The target was a serine/threonine protein kinase.

Target sequence: MTMKLIGKGAFTKAYLLDSGRVQLHTCCPIKESMAWGWFPDSDLFPKLTYVDVGVYEMDYLTRVTAPKRQLNKESYKLYKALQLVYGDYDAVDYFSIYKSFEKHLEGFNELEVMLEALDACSNWGTDIGFEISPRNISVDKDGNLILADCFFHRPTLTEVRSKK

Starting minibinder sequence: REFTEEEREIMQKRFKRIYKFLKRKYKGDKEEIDEKARFSFLRFAASIGGDEDEAFDLFNESLAAVQ

Predicted structure:
Amino acid sequence: MTMKLIGKGAFTKAYLLDSGRVQLHTCCPIKESMAWGWFPDSDLFPKLTYVDVGVYEMDYLTRVTAPKRQLNKESYKLYKALQLVYGDYDAVDYFSIYKSFEKHLEGFNELEVMLEALDACSNWGTDIGFEISPRNISVDKDGNLILADCFFHRPTLTEVRSKK
Amino acid sequence: REFTEEEREIMQKRFKRIYKFLKRKYKGDKEEIDEKARFSFLRFAASIGGDEDEAFDLFNESLAAVQ
């Protein structure tokens, strides 16, 4: 079995397997919550399966390089609304992100799903961040937005950065 | 310390969403649902430094409201 490194971030190394699936090696507790099935059962999030502590598997997802062209109309509207949350300088923890989601996702069917995801993240405490840019999102064959890596645990990020 | 009214409101809304999720995930197993709901609620309350007795009262109130 061979693994090819195809991505690297602050928390995670991503490897392409011979099967065509992706194996994530990560210290991110948010990925752990996803793998244990605490995230909402929604196509908005990748489906992770548990392999080992800090090792998870998922399907290969198409990266977004041109959101307006690659996302379908409804997903692009959602993406733009989520960018307003990311641009909200007061939205820095569970409570403030919660309020920012309610404000900027008013009228979106996805509001409940986003709040459920935020709840799942908050099992690790309230010091949770939200970010969205083309590098944290993917798209399916129908142009639907997939939030591949938009939540993070601030204390873990601080710890990782202090070791560099 | 006492939870603020905003904190209490958000915690109860959070509990309702989590309880609904747990019912879908563990349907037919009320004991498992209630145990996981309790752990999630009390861990969250502790993470923000709130009074334990108040947290327990709010948990019981929240659990009763979703029955």
């Amino acid at each position: 079995m061979t693994m090819k490194l195809i991505g690297k971030g602050a928390f995670t190394k991503a490897y392409l397997l011979d099967s065509g699936r992706v194996q994530l090696h990560t210290c991110c507790p948010i990925k752990e919550s996803m793998a244990w099935g605490w995230f909402p059962d929604s196509d908005l999030f990748p489906k992770l399966t548990y392999v080992d502590v800090g090792v998870y598997e998922m399907d290969y997802l198409t990266r977004v390089t041109a959101p307006k062209r690659q996302l379908n109309k409804e997903s692009y509207k959602l993406y733009k609304a989520l960018q307003l949350v990311y641009g909200d300088y007061d939205a820095v923890d569970y409570f403030s992100i919660y309020k920012s989601f309610e404000k900027h996702l008013e009228g979106f069917n996805e509001l409940e799903v986003m709040l459920e995801a935020l709840d799942a993240c908050s099992n690790w405490g309230t010091d949770i961040g939200f970010e969205i840019s083309p590098r944290n999102i993917s798209v399916d064959k129908d142009g639907n937005l997939i939030l591949a890596d938009c939540f993070f645990h601030r204390p873990t990020l601080t710890e990782v950065r202090s070791k560099k | 310390r006492e939870f603020t009214e905003e904190e209490r409101e958000i915690m109860q809304k959070r509990f309702k969403r989590i309880y609904k999720f747990l019912k879908r995930k563990y349907k037919g197993d009320k004991e498992e649902i209630d145990e996981k709901a309790r752990f999630s609620f009390l861990r969250f309350a502790a993470s923000i430094g709130g009074d334990e007795d108040e947290a327990f009262d709010l948990f019981n109130e929240s659990l009763a409201a979703v029955q």

Every structure and binding outcome here was computed rather than measured.

## Candidate 1: F39Q

Binder residue F39, on helix 2, had no steady contact with the target. Modelled in complex, the F39Q variant was seemingly a stronger binder. Glutamine made no lasting contact either, leaving the gain unexplained. This became the parent sequence, the base for further substitutions until something outperformed it.

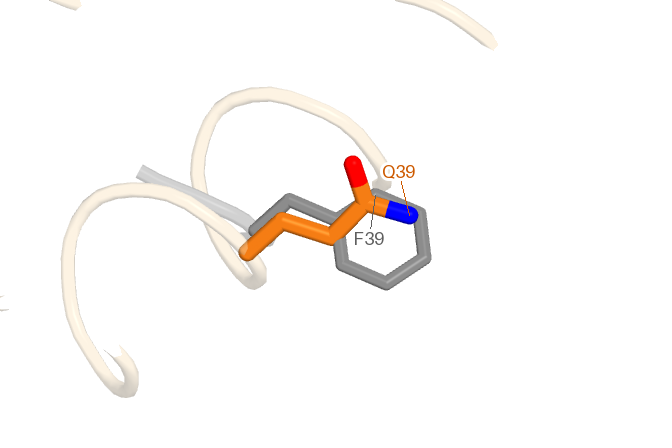
F39Q, with the old side chain gray and the new one orange; target residues, blue elsewhere, are too distant to appear. Throughout, dashed lines are the polar contacts of just the one model drawn; some don't hold up in repeat predictions, and the text doesn't count them.

## Candidate 2: E7Y, L22I

On helix 1, E7 rested against target F95 and L22 against target W38. The pair probably made a far worse binder, with no reliable placement predicted. Tyrosine's bulk or isoleucine's branching may have fitted poorly against those rings.

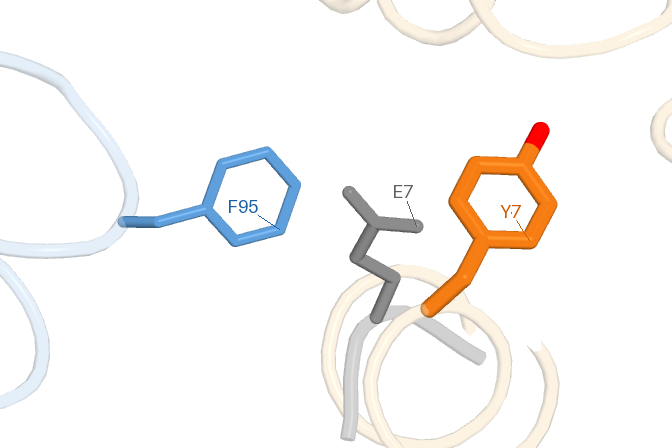
E7Y near target F95, overlaid on the parent pose.

## Candidate 3: E7S, R17F, F21Y, F44Y

E7, F21 and F44 all touched target aromatics, while R17 formed a salt bridge with target D119 and a hydrogen bond with Y94. Predicted binding decreased sharply, and no convincing complex emerged. Losing arginine's charge was one plausible cause among several.

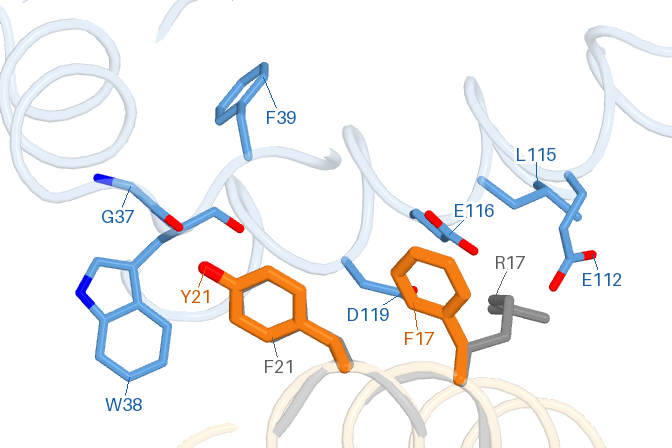
R17F and F21Y, overlaid on the parent pose, near target W38, E116 and D119.

## Candidate 4: R17L, R24F

These helix 1 arginines paired with target D119 and E116, respectively. Introducing both substitutions greatly lowered predicted affinity and left the binder's position uncertain. Hydrophobic side chains likely suited this acidic patch poorly.

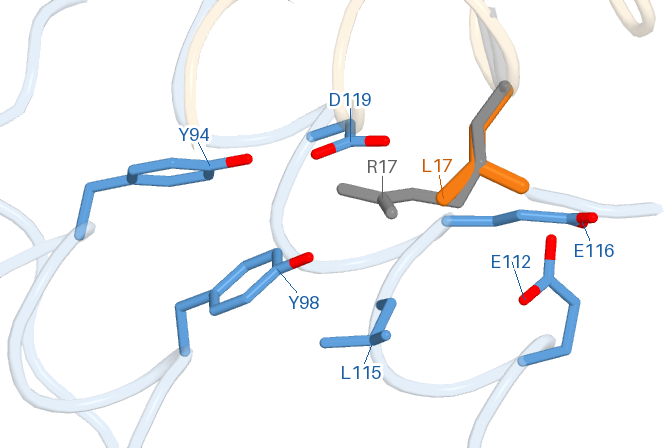
R17L, overlaid on the parent pose, near target Y94, E116 and D119.

## Candidate 5: F21V, F44H

F21 leaned on target W38, while F44, on helix 2, met target Y94, F95, S122 and T126. The computed verdict was a large loss. Valine only grazed W38, and histidine retained just Y94, suggesting that a smaller, polar ring filled that site badly.

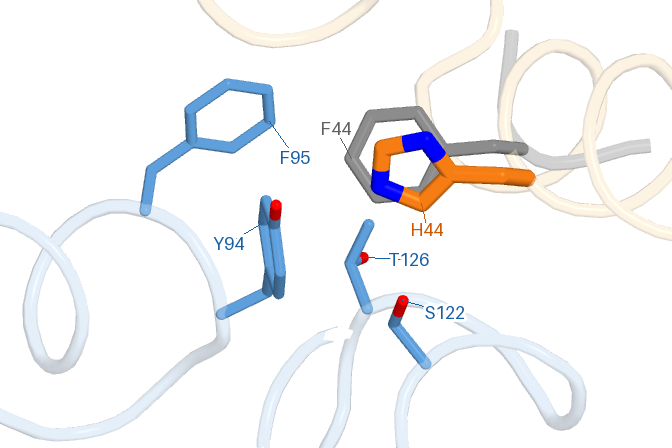
F44H among target Y94, F95, S122 and T126.

## Candidate 6: E7W, F44A, S47N, I48F

E7, F44 and I48 surrounded target F95, while S47 brushed target G125 and T126. This candidate was expected to come out far behind the parent sequence. It found no dependable pose, perhaps because shrinking one side chain and enlarging its neighbours disrupted the fit around F95.

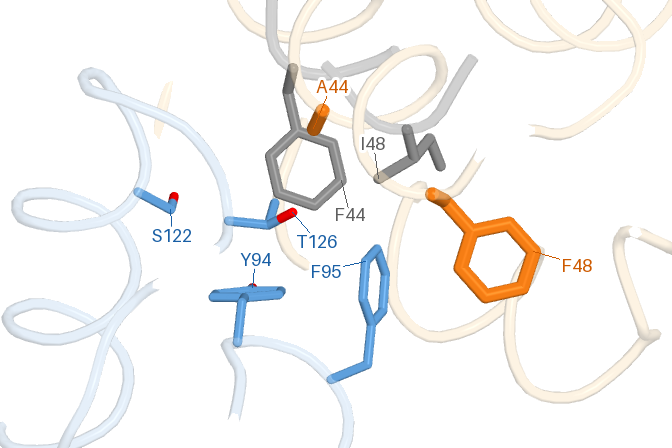
F44A and I48F beside target Y94, F95 and T126.

## Candidate 7: F41L, S47D

On helix 2, F41 had no steady target partner, and S47 hardly reached the target's G125–T126 loop. The modelled variant appeared to bind more strongly and became the parent sequence.

D47 settled against G125 and hydrogen-bonded to T126, including its backbone. Carboxylates are good acceptors for backbone amides and hydroxyls, which offered a likely explanation, although L41 could have helped without touching the target.

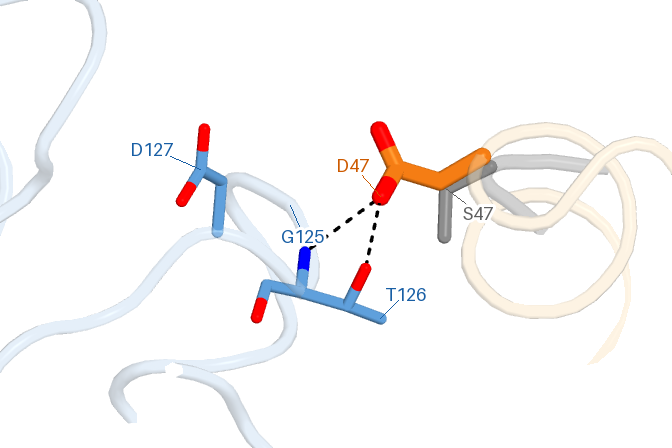
S47D beside target G125, T126 and D127.

## Candidate 8: R14H, F21V

R14, on helix 1, lay against target Y94 and D119 and hydrogen-bonded to S122 and N123. F21 touched target W38. The prediction was a much worse binder. Valine still reached W38, but histidine offered only a hydrogen bond to D119, probably lacking arginine's reach.

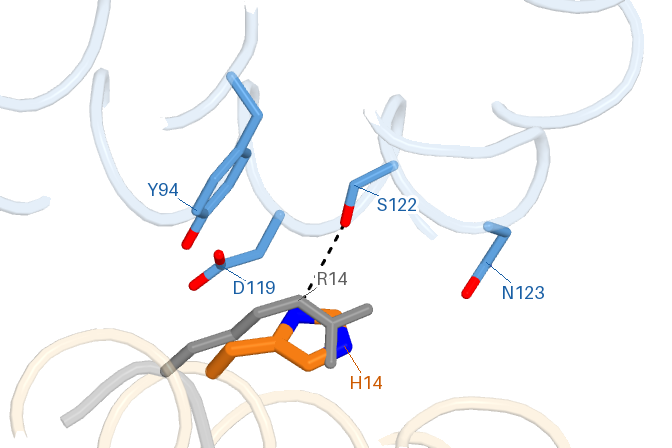
R14H near target Y94, D119, S122 and N123.

## Candidate 9: R14F, F21W, R24K, K36F

R14 supplied those same hydrogen bonds, F21 and helix 2's K36 touched target W38, and R24 now lacked a steady partner. Computed binding fell steeply, with no trustworthy pose. Phenylalanine could not replace arginine's polar contacts, and the added rings may have crowded W38.

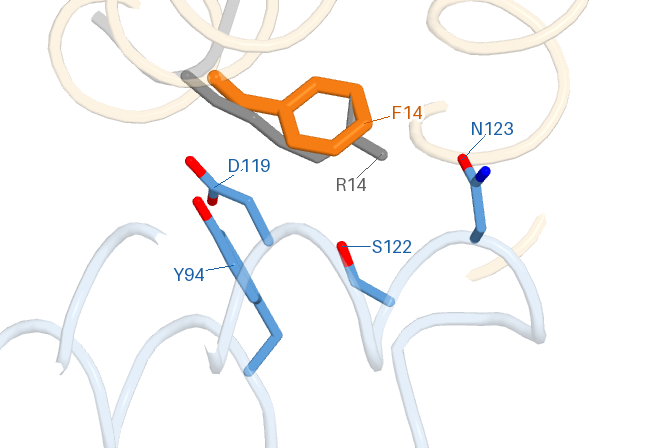
R14F near target Y94, D119, S122 and N123.

## Candidate 10: E6D

E6, early in helix 1, formed a salt bridge with target K99. Introducing aspartate kept predicted affinity about the same, and the parent sequence stayed. The bridge survived, suggesting that either acid was long enough.

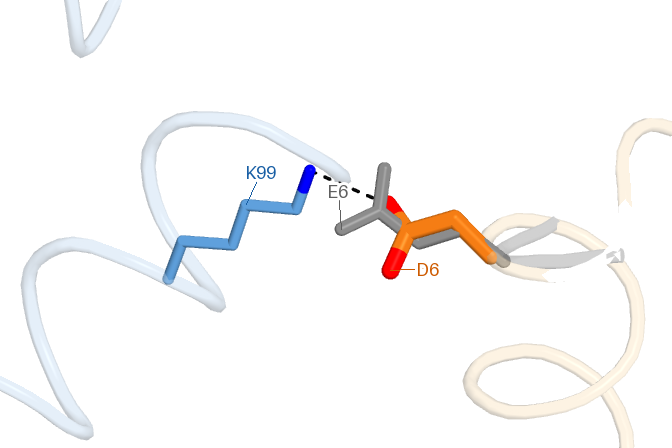
E6D beside target K99.

## Candidate 11: R14K, I18V, L22M, I48V

R14 and I18 met target D119, L22 met target W38, and I48 spanned target F95 and T126. The predicted result was a heavy loss. K14 kept the hydrogen bond to target S122 but lost N123, V18 barely reached D119, and V48 lost F95, although M22 retained W38. Several conservative changes may have added up to a looser fit.

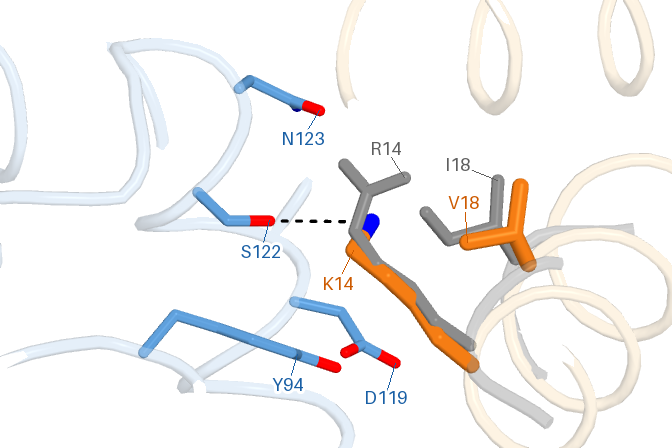
R14K and I18V near target Y94, D119, S122 and N123.

## Candidate 12: E6R, K25D, K36L, D47P

E6 paired with target K99, both lysines touched target W38, and D47 held target T126. The prediction put this candidate far behind the parent sequence, without a settled placement. Arginine may have repelled K99, while proline lacked aspartate's hydrogen-bonding side chain.

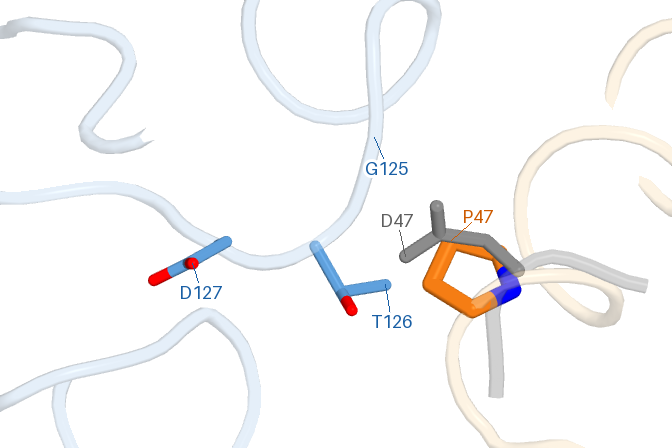
D47P, overlaid on the parent pose, near target G125, T126 and D127.

## Candidate 13: R17Y, F21W

R17 bridged to target D119, and F21 rested on target W38. In the model, this variant looked much weaker. Tyrosine hydrogen-bonded to the W38 backbone and touched target E116, D119 and A120, while tryptophan only skimmed W38. The new contacts apparently could not replace the lost salt bridge and packing.

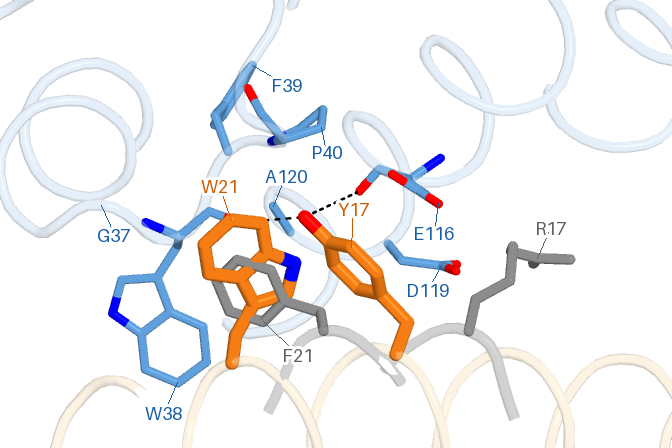
R17Y and F21W near target W38, E116, D119 and A120.

## Candidate 14: E6I, R14E, F21M, I48A

The original residues contacted target K99, D119, W38 and F95, respectively. This was probably a far poorer binder, and no reliable complex was predicted. Placing glutamate beside D119 likely added repulsion, on top of removing a salt bridge and trimming hydrophobic surface.

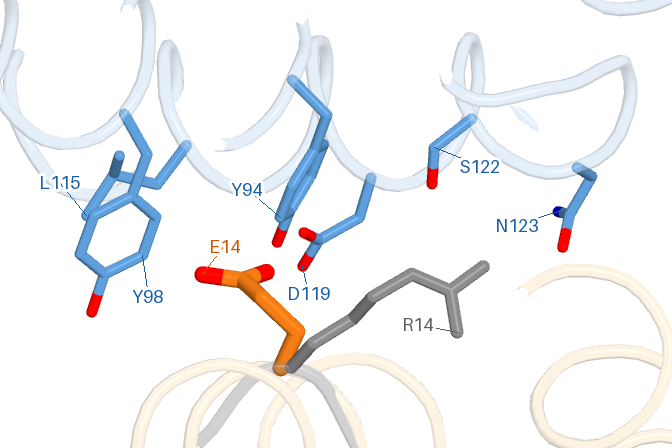
R14E, overlaid on the parent pose, near target Y94, D119 and S122.

## Candidate 15: I18V, E32I, F56E, N60E

I18 touched target D119, whereas E32 on helix 2 and F56 and N60 on helix 3 had no steady target contacts. Predicted binding was essentially unchanged, so the parent sequence remained. Valine still met D119 and the others stayed off the interface, which probably explained the tolerance.

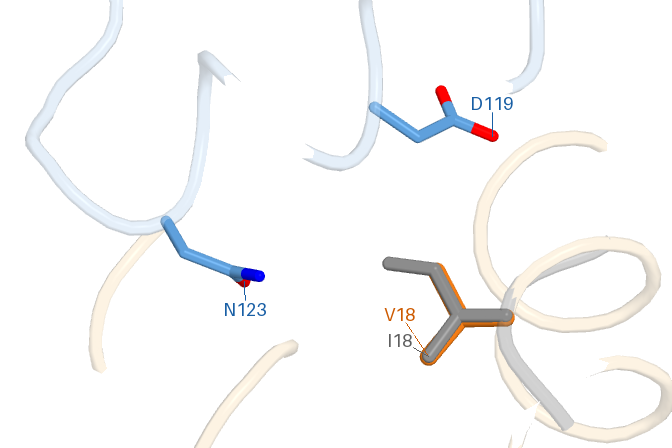
I18V near target D119 and N123.

## Candidate 16: M11I, F21L, D47S, I48L

M11, on helix 1, grazed target F95, F21 touched target W38, and D47 and I48 both engaged target T126. These substitutions sharply reduced modelled affinity. I11 lost contact, L21 shifted to target P40 and E116, S47 gave up the loop hydrogen bonds, and L48 kept only F95. Loosening both target loops was a likely cause.

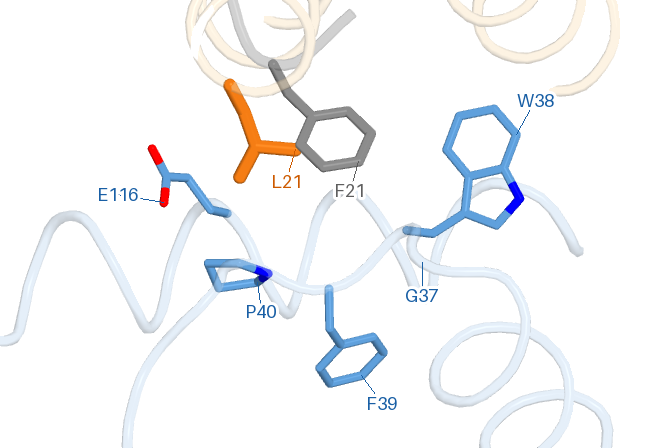
F21L near target W38, P40 and E116.

## Candidate 17: F21V, K25L, K36A, S40N

F21, K25 and K36 gathered around target W38. K25 also hydrogen-bonded to the target's W36 backbone, and S40, on helix 2, to target N123. The computed call was a gain, making this the parent sequence.

V21 and L25 both lay against W38, A36 made no steady contact, and N40 kept the N123 bond. Binder R24 gained a hydrogen bond to the target's G37 backbone, while binder R14 and R17 lost theirs to target N123 and Y94. Aliphatic side chains may have suited the tryptophan ring, but no substitution was isolated. F21V had also appeared in two much poorer candidates, so its companions apparently mattered.

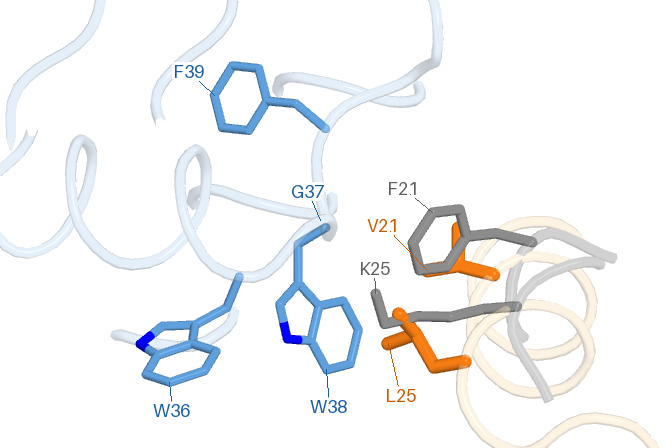
K25L and F21V beside target W36, G37, W38 and F39.

## Candidate 18: E7T, R24G, D47I, I48L

E7 touched target F95, R24 bonded to target G37, and D47 and I48 held target T126. This candidate was predicted to fall behind the parent sequence. T7 and L48 retained F95, but G24 lost its partner, and neither I47 nor L48 engaged T126. Weaker anchoring to the loops again seemed responsible.

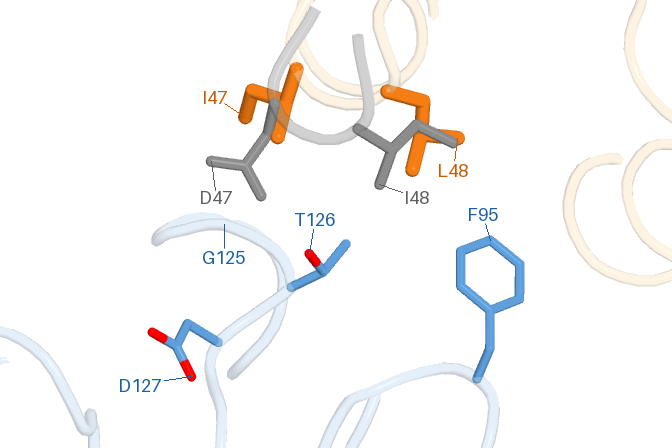
D47I and I48L near target F95, G125 and T126.

## The final design

Candidate 17 was the best overall, with far better predicted binding than the start. It carried F21V, K25L, K36A, F39Q, S40N, F41L and S47D.

Final sequence: REFTEEEREIMQKRFKRIYKVLKRLYKGDKEEIDEAARQNLLRFAADIGGDEDEAFDLFNESLAAVQ

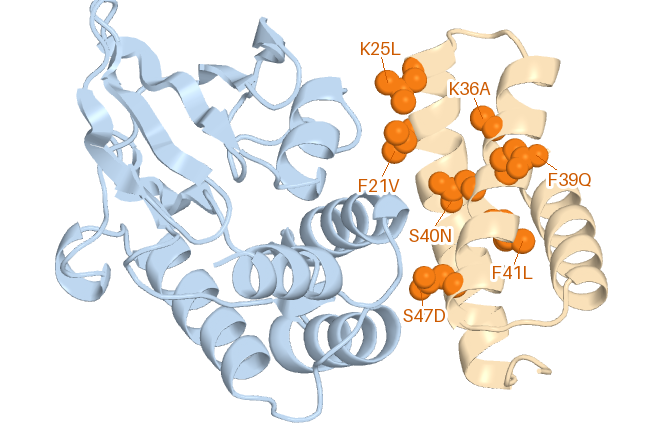
The final complex, with the target pale blue, the binder pale orange and the substituted side chains as orange spheres.

The predictions favored arginines at binder positions 14 and 17, beside target D119. Every candidate replacing either fared far worse, even with lysine at 14, though always alongside other substitutions. They also favored keeping the hydrophobic binder residues I10, F44 and I48 against the target's aromatic patch around F95.

At the target's loops, the preferred design placed aliphatic V21, L22 and L25 against target W38, and used R24, N40 and D47 to hydrogen-bond with target G37, nearby N123 and T126, respectively. Either acid served at binder position 6, opposite target K99, and valine was tolerated at 18 when the neighbouring contacts stayed intact.

The predictions argued against hydrophobic or acidic replacements for the central arginines, against resizing the side chains at 44 and 48, and against giving up the aspartate that held target T126.